The target is the N-terminal MTTase domain of RimO, the ribosomal protein uS12 methylthiotransferase of Chlorobium phaeobacteroides.

Target sequence: RSIFLLSLGCSKNTVDSERLIGQARRKGLSFTNEPDEADIVIINTCGFIADAKTESIDEILAAAEKRKNGEIEALYVMGCLSALYAAELRAELPEVDRFFGTADLPEILNILGTAYD

Starting nanobody binder, numbered sequentially along the chain: QVQLQESGGGLVQPGGSLRLSCAASGFRISTRAMGWFRQAPGKEREFVAASLSLIGDTNYADSVKGRFTISTDNAKNTVYLQMNSLNSGDTAVYYCAAAKRYRTMARGSLDPDYWGQGTQVTVSS

Co-folded model of the target and the binder:
Amino acid sequence: RSIFLLSLGCSKNTVDSERLIGQARRKGLSFTNEPDEADIVIINTCGFIADAKTESIDEILAAAEKRKNGEIEALYVMGCLSALYAAELRAELPEVDRFFGTADLPEILNILGTAYD
Amino acid sequence: QVQLQESGGGLVQPGGSLRLSCAASGFRISTRAMGWFRQAPGKEREFVAASLSLIGDTNYADSVKGRFTISTDNAKNTVYLQMNSLNSGDTAVYYCAAAKRYRTMARGSLDPDYWGQGTQVTVSS
Repeated sequence: RSIFLLSLGCSKNTVDSERLIGQARRKGLSFTNEPDEADIVIINTCGFIADAKTESIDEILAAAEKRKNGEIEALYVMGCLSALYAAELRAELPEVDRFFGTADLPEILNILGTAYD
Repeated sequence: QVQLQESGGGLVQPGGSLRLSCAASGFRISTRAMGWFRQAPGKEREFVAASLSLIGDTNYADSVKGRFTISTDNAKNTVYLQMNSLNSGDTAVYYCAAAKRYRTMARGSLDPDYWGQGTQVTVSS
């Protein structure tokens, strides 16, 4: 099972994405740079400026279509757009399996299904 | 099938108000950038208003800002345009529109993918 992580917007999101990847790899999770090979998609969103907000929404909508069509097994959305608009997005995008804020790395890692004995 | 059906047009006196509705079917309006355009006789179709309901953003043409309000009711899958303080320059056929990409509607620079049939608004004494 492989994960594609899309990091949008800003250098803070890049740092947060690198932390997620590093911690997930220590737990044995695999990442791919090929979106068409991924079983799980994570979108790390930006919500500070109008262009970044609309870019983030457009990417979420594209990934939600893949989820609806069975092309991916799970779709997760994180980052500041997710934190700011969680209620609105959750209400209208049931294809997204979970929404996370900017500080939810342990919860994201638990959801990704890593088992430790 | 995607359909957009406008209603609520009519004749109104200067200074009056009118509320247009756009009922959508075949898609959820929350997954599209929704907007209103208008076309006066002999003129190009022009942007009026857009709504990006997932994030609550709206945008208006300068000529209608402060007088018109776009809103959505996602449960009814319907977009509204409340038009107040109407003047003769607002006389036009008003079209509901939808774009698959949020970015095209957010800038008032549109390549809408779907159009309604239009509803006539006439401001006349």

All structures and outcomes here are model predictions, untested by experiment.

Is complex formation predicted to be favoured or disfavoured by Arg28→Val + Ile55→Glu + Arg103→Asp in the binder? Strongly disfavoured. Originally, Arg28 forms a salt bridge with target Glu95, Ile55 rests against target Lys53, Ile57 and Tyr85, and Arg103 lies beside target Thr54 and Glu55. The mutant has no reliable placement. Making the binder more negative probably suits this acidic surface poorly, though no single mutation can be blamed.

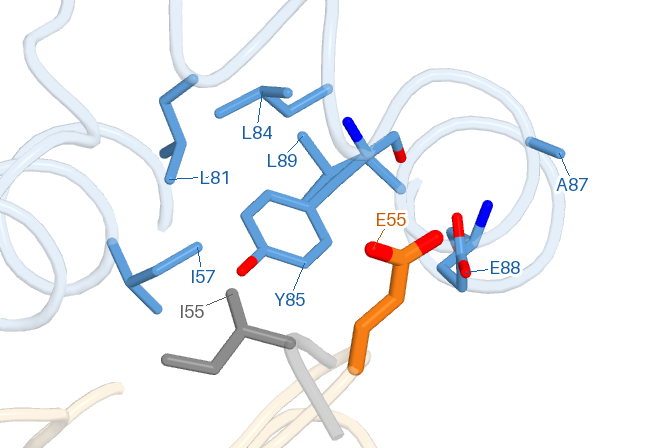
Ile55→Glu overlaid on the earlier pose near target Ile57, Tyr85 and Glu88, with the old side chain gray, the new one orange and target residues blue. Only one of the repeated predictions is pictured each time, with dashes for its possible hydrogen bonds; some don't hold up in repeat predictions, and the text doesn't count them.

Weaker or stronger in prediction: the binder with Leu54→His + Ile55→Val + Tyr102→Ile? Much weaker. In the starting design, CDR2's Leu54 nestles among target Ile57, Leu89, Glu92 and Leu93, while CDR3's Tyr102 covers target Thr54, Ile57 and Leu61. All three mutations alter residues touching target Ile57, which may explain why no convincing complex emerges.

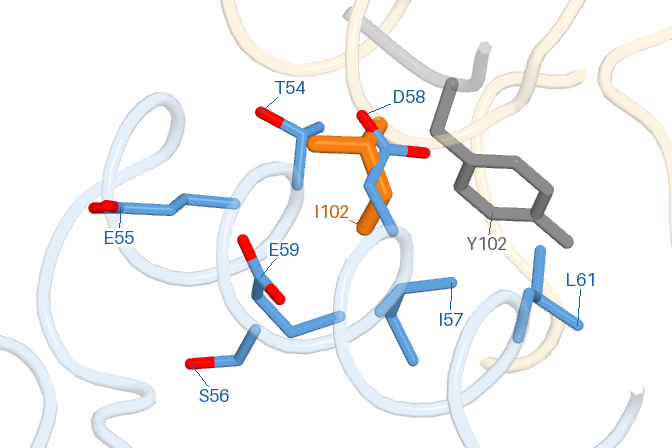
Tyr102→Ile overlaid on the earlier pose near target Thr54, Ile57, Asp58 and Leu61.

Statement: Tyr102→Lys alone would impair recognition of the target. True? True, predicted recognition is severely impaired. With the ring gone, the binder's position becomes uncertain. Although target Asp58 is nearby, a flexible, charged chain seems a poor substitute for a broad ring against this largely nonpolar stretch of helix.

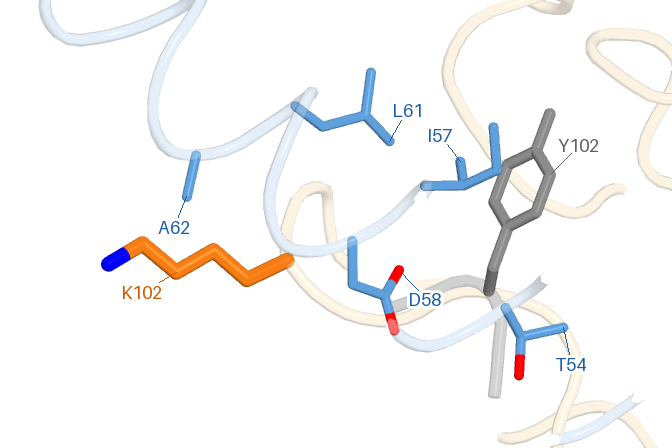
Tyr102→Lys overlaid on the earlier pose near target Ile57, Asp58 and Leu61.

Does the model favour or disfavour the complex with Ile55→Asn? It strongly disfavours it. No dependable pose remains. Asparagine is close to isoleucine in size but polar, so the spot between target Lys53, Ile57 and Tyr85 appears to need a hydrophobic occupant.

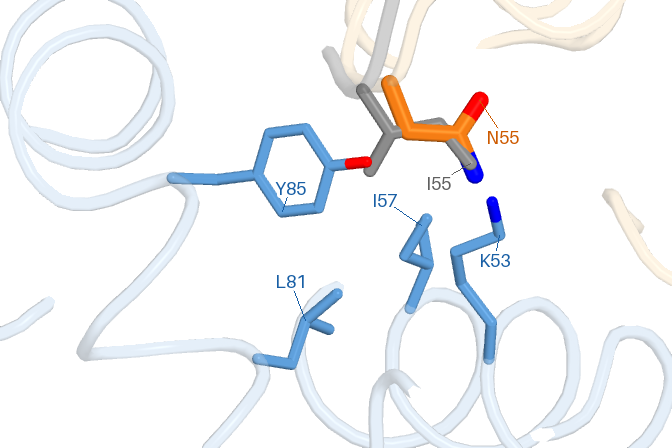
Ile55→Asn with target Lys53, Ile57, Leu81 and Tyr85.

Is predicted binding weaker or stronger with Leu52→Ser + Ile55→Val + Arg103→Leu? Far weaker. Binder Leu52 originally only grazes target Thr54, and the mutant cannot be placed with confidence. Valine trims the hydrophobic side chain at 55, and leucine removes a positive charge near target Glu55; either could contribute, as could the serine.

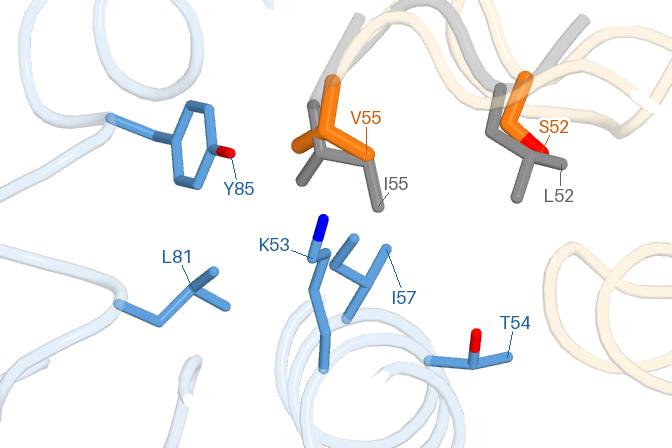
Ile55→Val and Leu52→Ser with target Lys53, Thr54, Ile57 and Tyr85.

Would Leu52→Ile + Leu54→Tyr + Ile55→Leu impair recognition? Yes, the model expects severe impairment. All three positions stay largely hydrophobic, yet no credible binding arrangement survives. Shape may matter too: tyrosine could crowd the space by target Leu89 and Leu93, and the other swaps move side-chain branches.

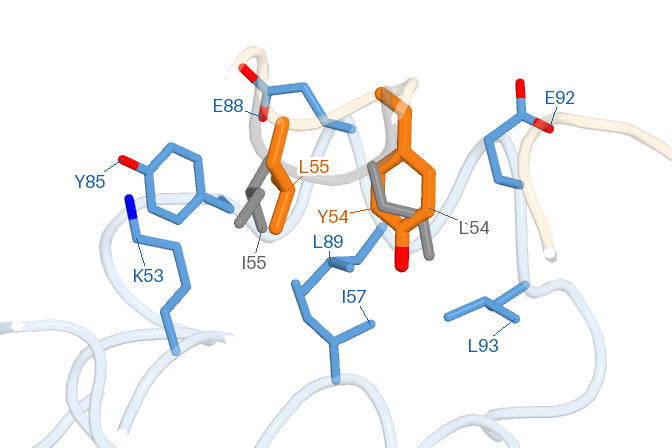
Leu54→Tyr and Ile55→Leu with target Ile57, Tyr85, Leu89 and Leu93.

Is complex formation favoured or disfavoured by Thr31→Ala? Disfavoured, in the prediction. Threonine in CDR1 leans against target Leu61, whereas the shorter alanine hardly reaches it. Even this small contact appears useful.

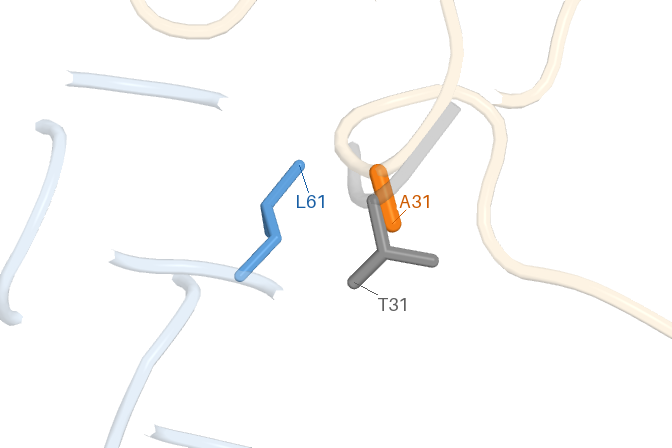
Thr31→Ala with target Leu61.

Weaker or stronger: the modelled binder with Ile55→Phe + Arg101→Trp + Arg107→Thr? Weaker. Phe55 gives up target Lys53 but reaches Leu81 and Leu89. Trp101 lies against target Asp58 and Ala62 in place of a salt bridge to Asp58, which binder Arg103 now supplies. Thr107 loses the bridge to target Asp51, and binder Tyr102 and Arg103 leave target Thr54. The added hydrophobic contacts apparently cannot offset these losses.

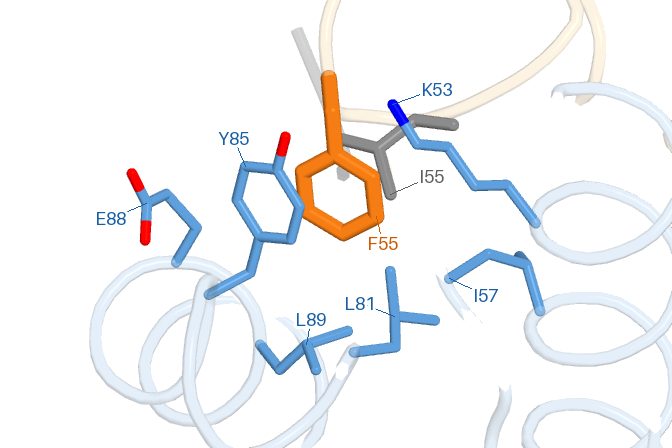
Ile55→Phe with target Ile57, Leu81, Tyr85 and Leu89.

Statement: Arg28→Met + Tyr102→Arg + Ala106→Ser would impair recognition. True? True, predicted recognition suffers greatly. The binder has no trustworthy pose. Its Ala106 only brushes target Thr54 to begin with, so likelier causes are losing Arg28's bridge to target Glu95 or, as with lysine, replacing the ring at 102 with a charge.

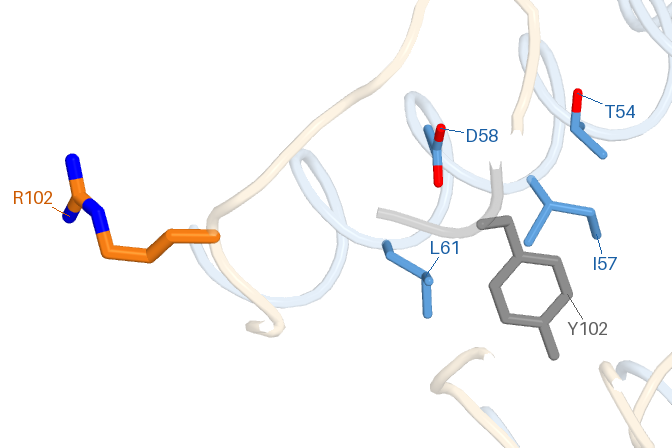
Tyr102→Arg overlaid on the earlier pose near target Thr54, Ile57, Asp58 and Leu61.

Is the predicted complex favoured or disfavoured by Gly56→Arg? Favoured. Glycine makes no lasting contact, whereas arginine extends from CDR2 along target Tyr85 and forms a salt bridge with target Glu88. This pairing of a long chain and a complementary charge seems to outweigh the loss of binder Asp57's bridge to target Lys53 and binder Arg103's contact with target Thr54. This is now the best design so far, and Arg56 carries forward.

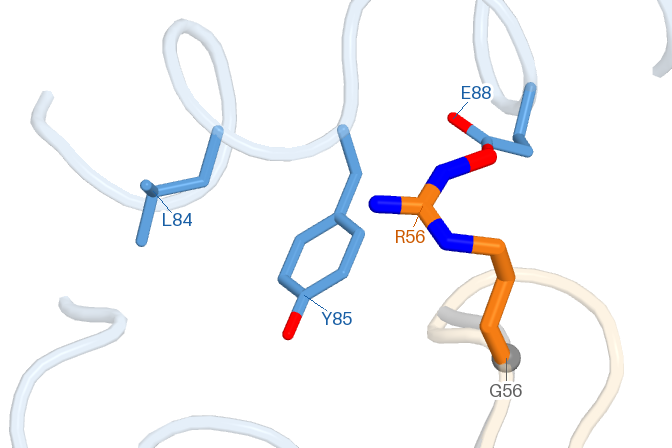
Gly56→Arg with target Leu84, Tyr85 and Glu88.

Weaker or stronger in prediction: that design with Asp57→Glu? Neither. The longer glutamate restores the salt bridge to target Lys53, yet brings no clear benefit, perhaps because water competes for such surface charges. The best design so far keeps Asp57.

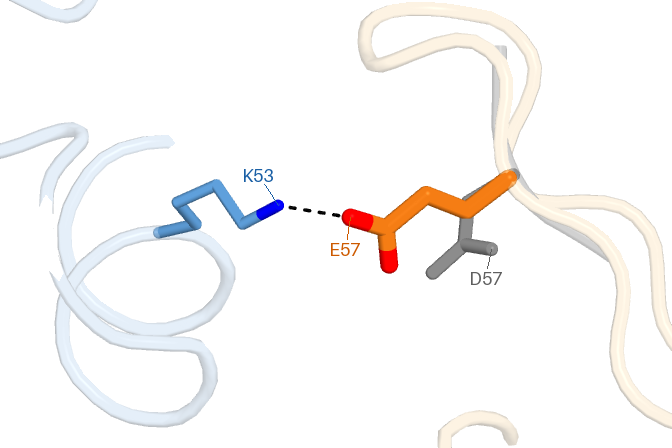
Asp57→Glu with target Lys53.

Would Tyr102→Gln impair recognition? Yes, predicted recognition declines. Glutamine keeps the backbone hydrogen bond to target Asp58 and still touches target Thr54 and Ile57, but its side chain meets Asp58 instead of Leu61. The backbone bond does not require tyrosine, so the ring's broad surface is probably what is missed.

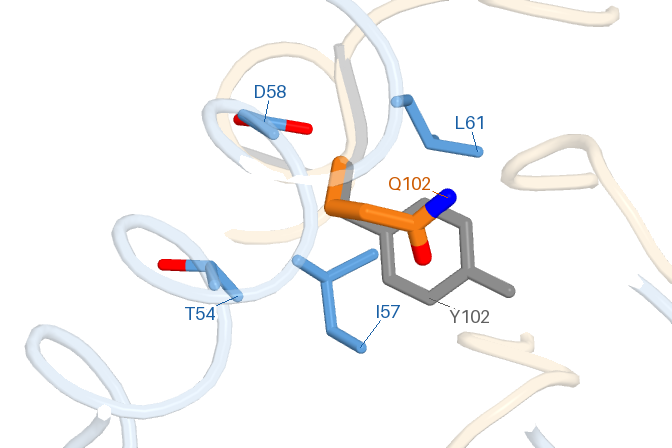
Tyr102→Gln with target Thr54, Ile57, Asp58 and Leu61.

Does Leu54→Ile favour or disfavour the modelled complex? It disfavours it. Isoleucine retains target Leu89 and Glu92 but loses target Ile57. Elsewhere, binder Thr31 regains target Leu61, while binder Arg101 no longer rests against target Asp58. Branching nearer the backbone seems to leave position 54 less able to span the hydrophobic patch.

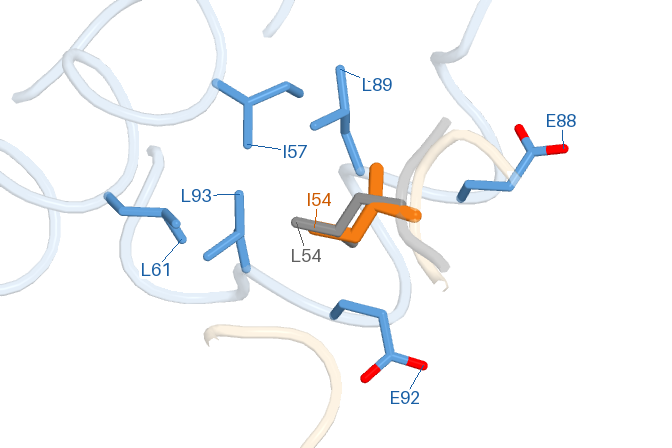
Leu54→Ile with target Ile57, Leu89, Glu92 and Leu93.

Is binding expected to be weaker or stronger with Tyr102→Arg + Arg103→Lys + Arg107→Lys? Much weaker. The model cannot settle on a pose. The lysines preserve charge, including at 107, where arginine pairs with target Asp51. Losing the tyrosine is the main suspect given the single mutations at 102, although the lysines may contribute.

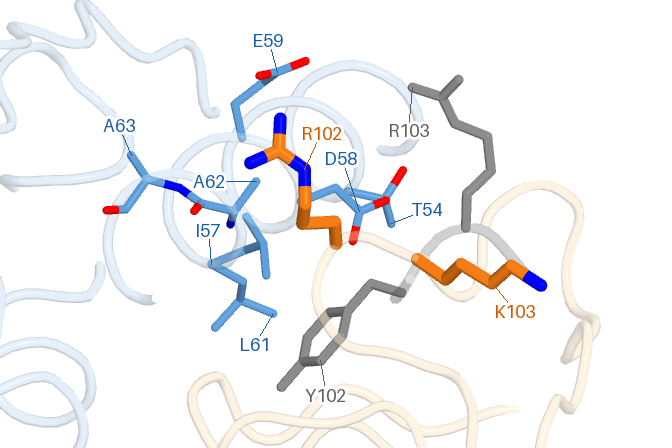
Tyr102→Arg and Arg103→Lys overlaid on the earlier pose near target Thr54, Ile57, Asp58 and Leu61.

Statement: Ala33→Gly + Leu54→Met + Asp57→Glu would impair recognition. True? Not true; predicted recognition improves. Met54 keeps target Ile57, Leu89 and Glu92 and adds Leu93, while binder Glu57 pairs with target Lys53. Position 33 in CDR1 has no persistent contact before or after. Binder Thr31 takes up target Leu61 as Tyr102 releases it. Since Glu57 alone changes little, flexible methionine fitting the patch is a plausible explanation, but its effect cannot be separated from the others. All three mutations join the best design so far.

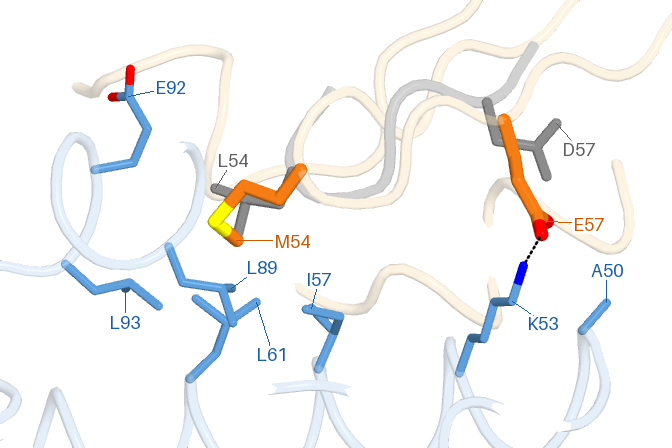
Leu54→Met and Asp57→Glu with target Lys53, Ile57, Leu89 and Leu93.

Is complex formation predicted to be favoured or disfavoured by Ala106→Thr? Disfavoured. Alanine's faint contact with target Thr54 disappears, while binder Arg103 gains a salt bridge to target Asp58. These contacts do not readily explain the decline, and Ala106 stays.

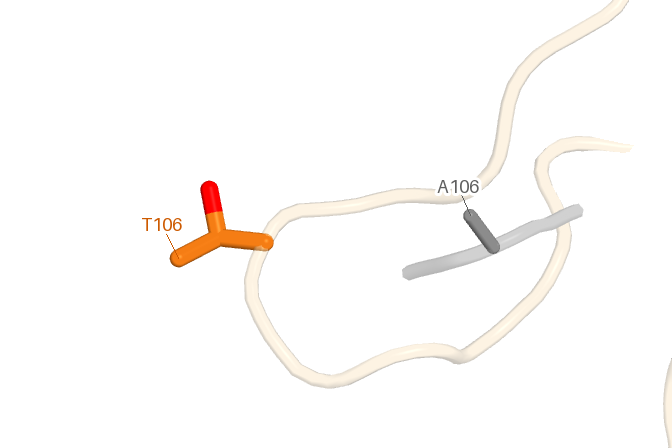
Ala106→Thr, with the earlier binder overlaid on the new pose and no target residue near enough to draw.

The best design overall carries Ala33→Gly + Leu54→Met + Gly56→Arg + Asp57→Glu. It is predicted to bind far better than the starting nanobody, with moderate confidence in its interface.

Final sequence: QVQLQESGGGLVQPGGSLRLSCAASGFRISTRGMGWFRQAPGKEREFVAASLSMIRETNYADSVKGRFTISTDNAKNTVYLQMNSLNSGDTAVYYCAAAKRYRTMARGSLDPDYWGQGTQVTVSS

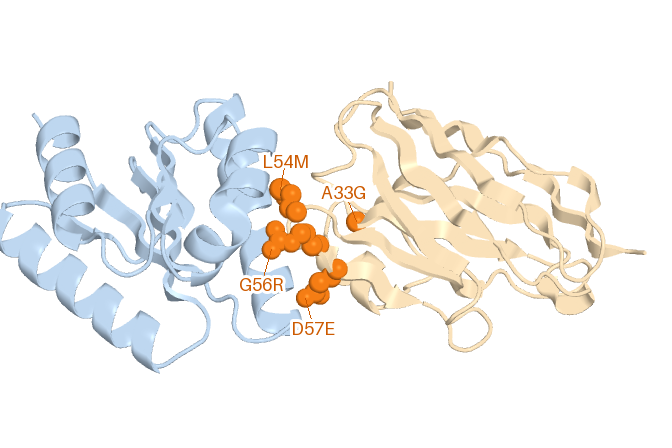
The final complex, with the target pale blue, the binder pale orange and the mutated side chains as orange spheres.

Against this target, the predictions favour a closely fitted nonpolar centre around target Ile57. The binder does best with methionine or leucine at 54 reaching toward target Leu89, isoleucine at 55 against target Tyr85, and tyrosine at 102 over target Thr54 and Ile57. Threonine at 31 helps cover target Leu61.

Around that centre, the predictions favour complementary charge, most clearly binder Arg56 facing target Glu88. In the final model, binder Arg28 and Ser30 engage target Glu92, while Arg101 and the backbones of 102 and 103 meet target Asp58. Binder Glu57 pairs with target Lys53, though that bridge alone adds little.

The predictions argue against polar residues at binder position 55, charged or amide replacements for Tyr102, branching next to the backbone at 54, alanine at 31 and threonine at 106. Removing the surrounding arginines also looks risky, although such mutations appear only in combinations.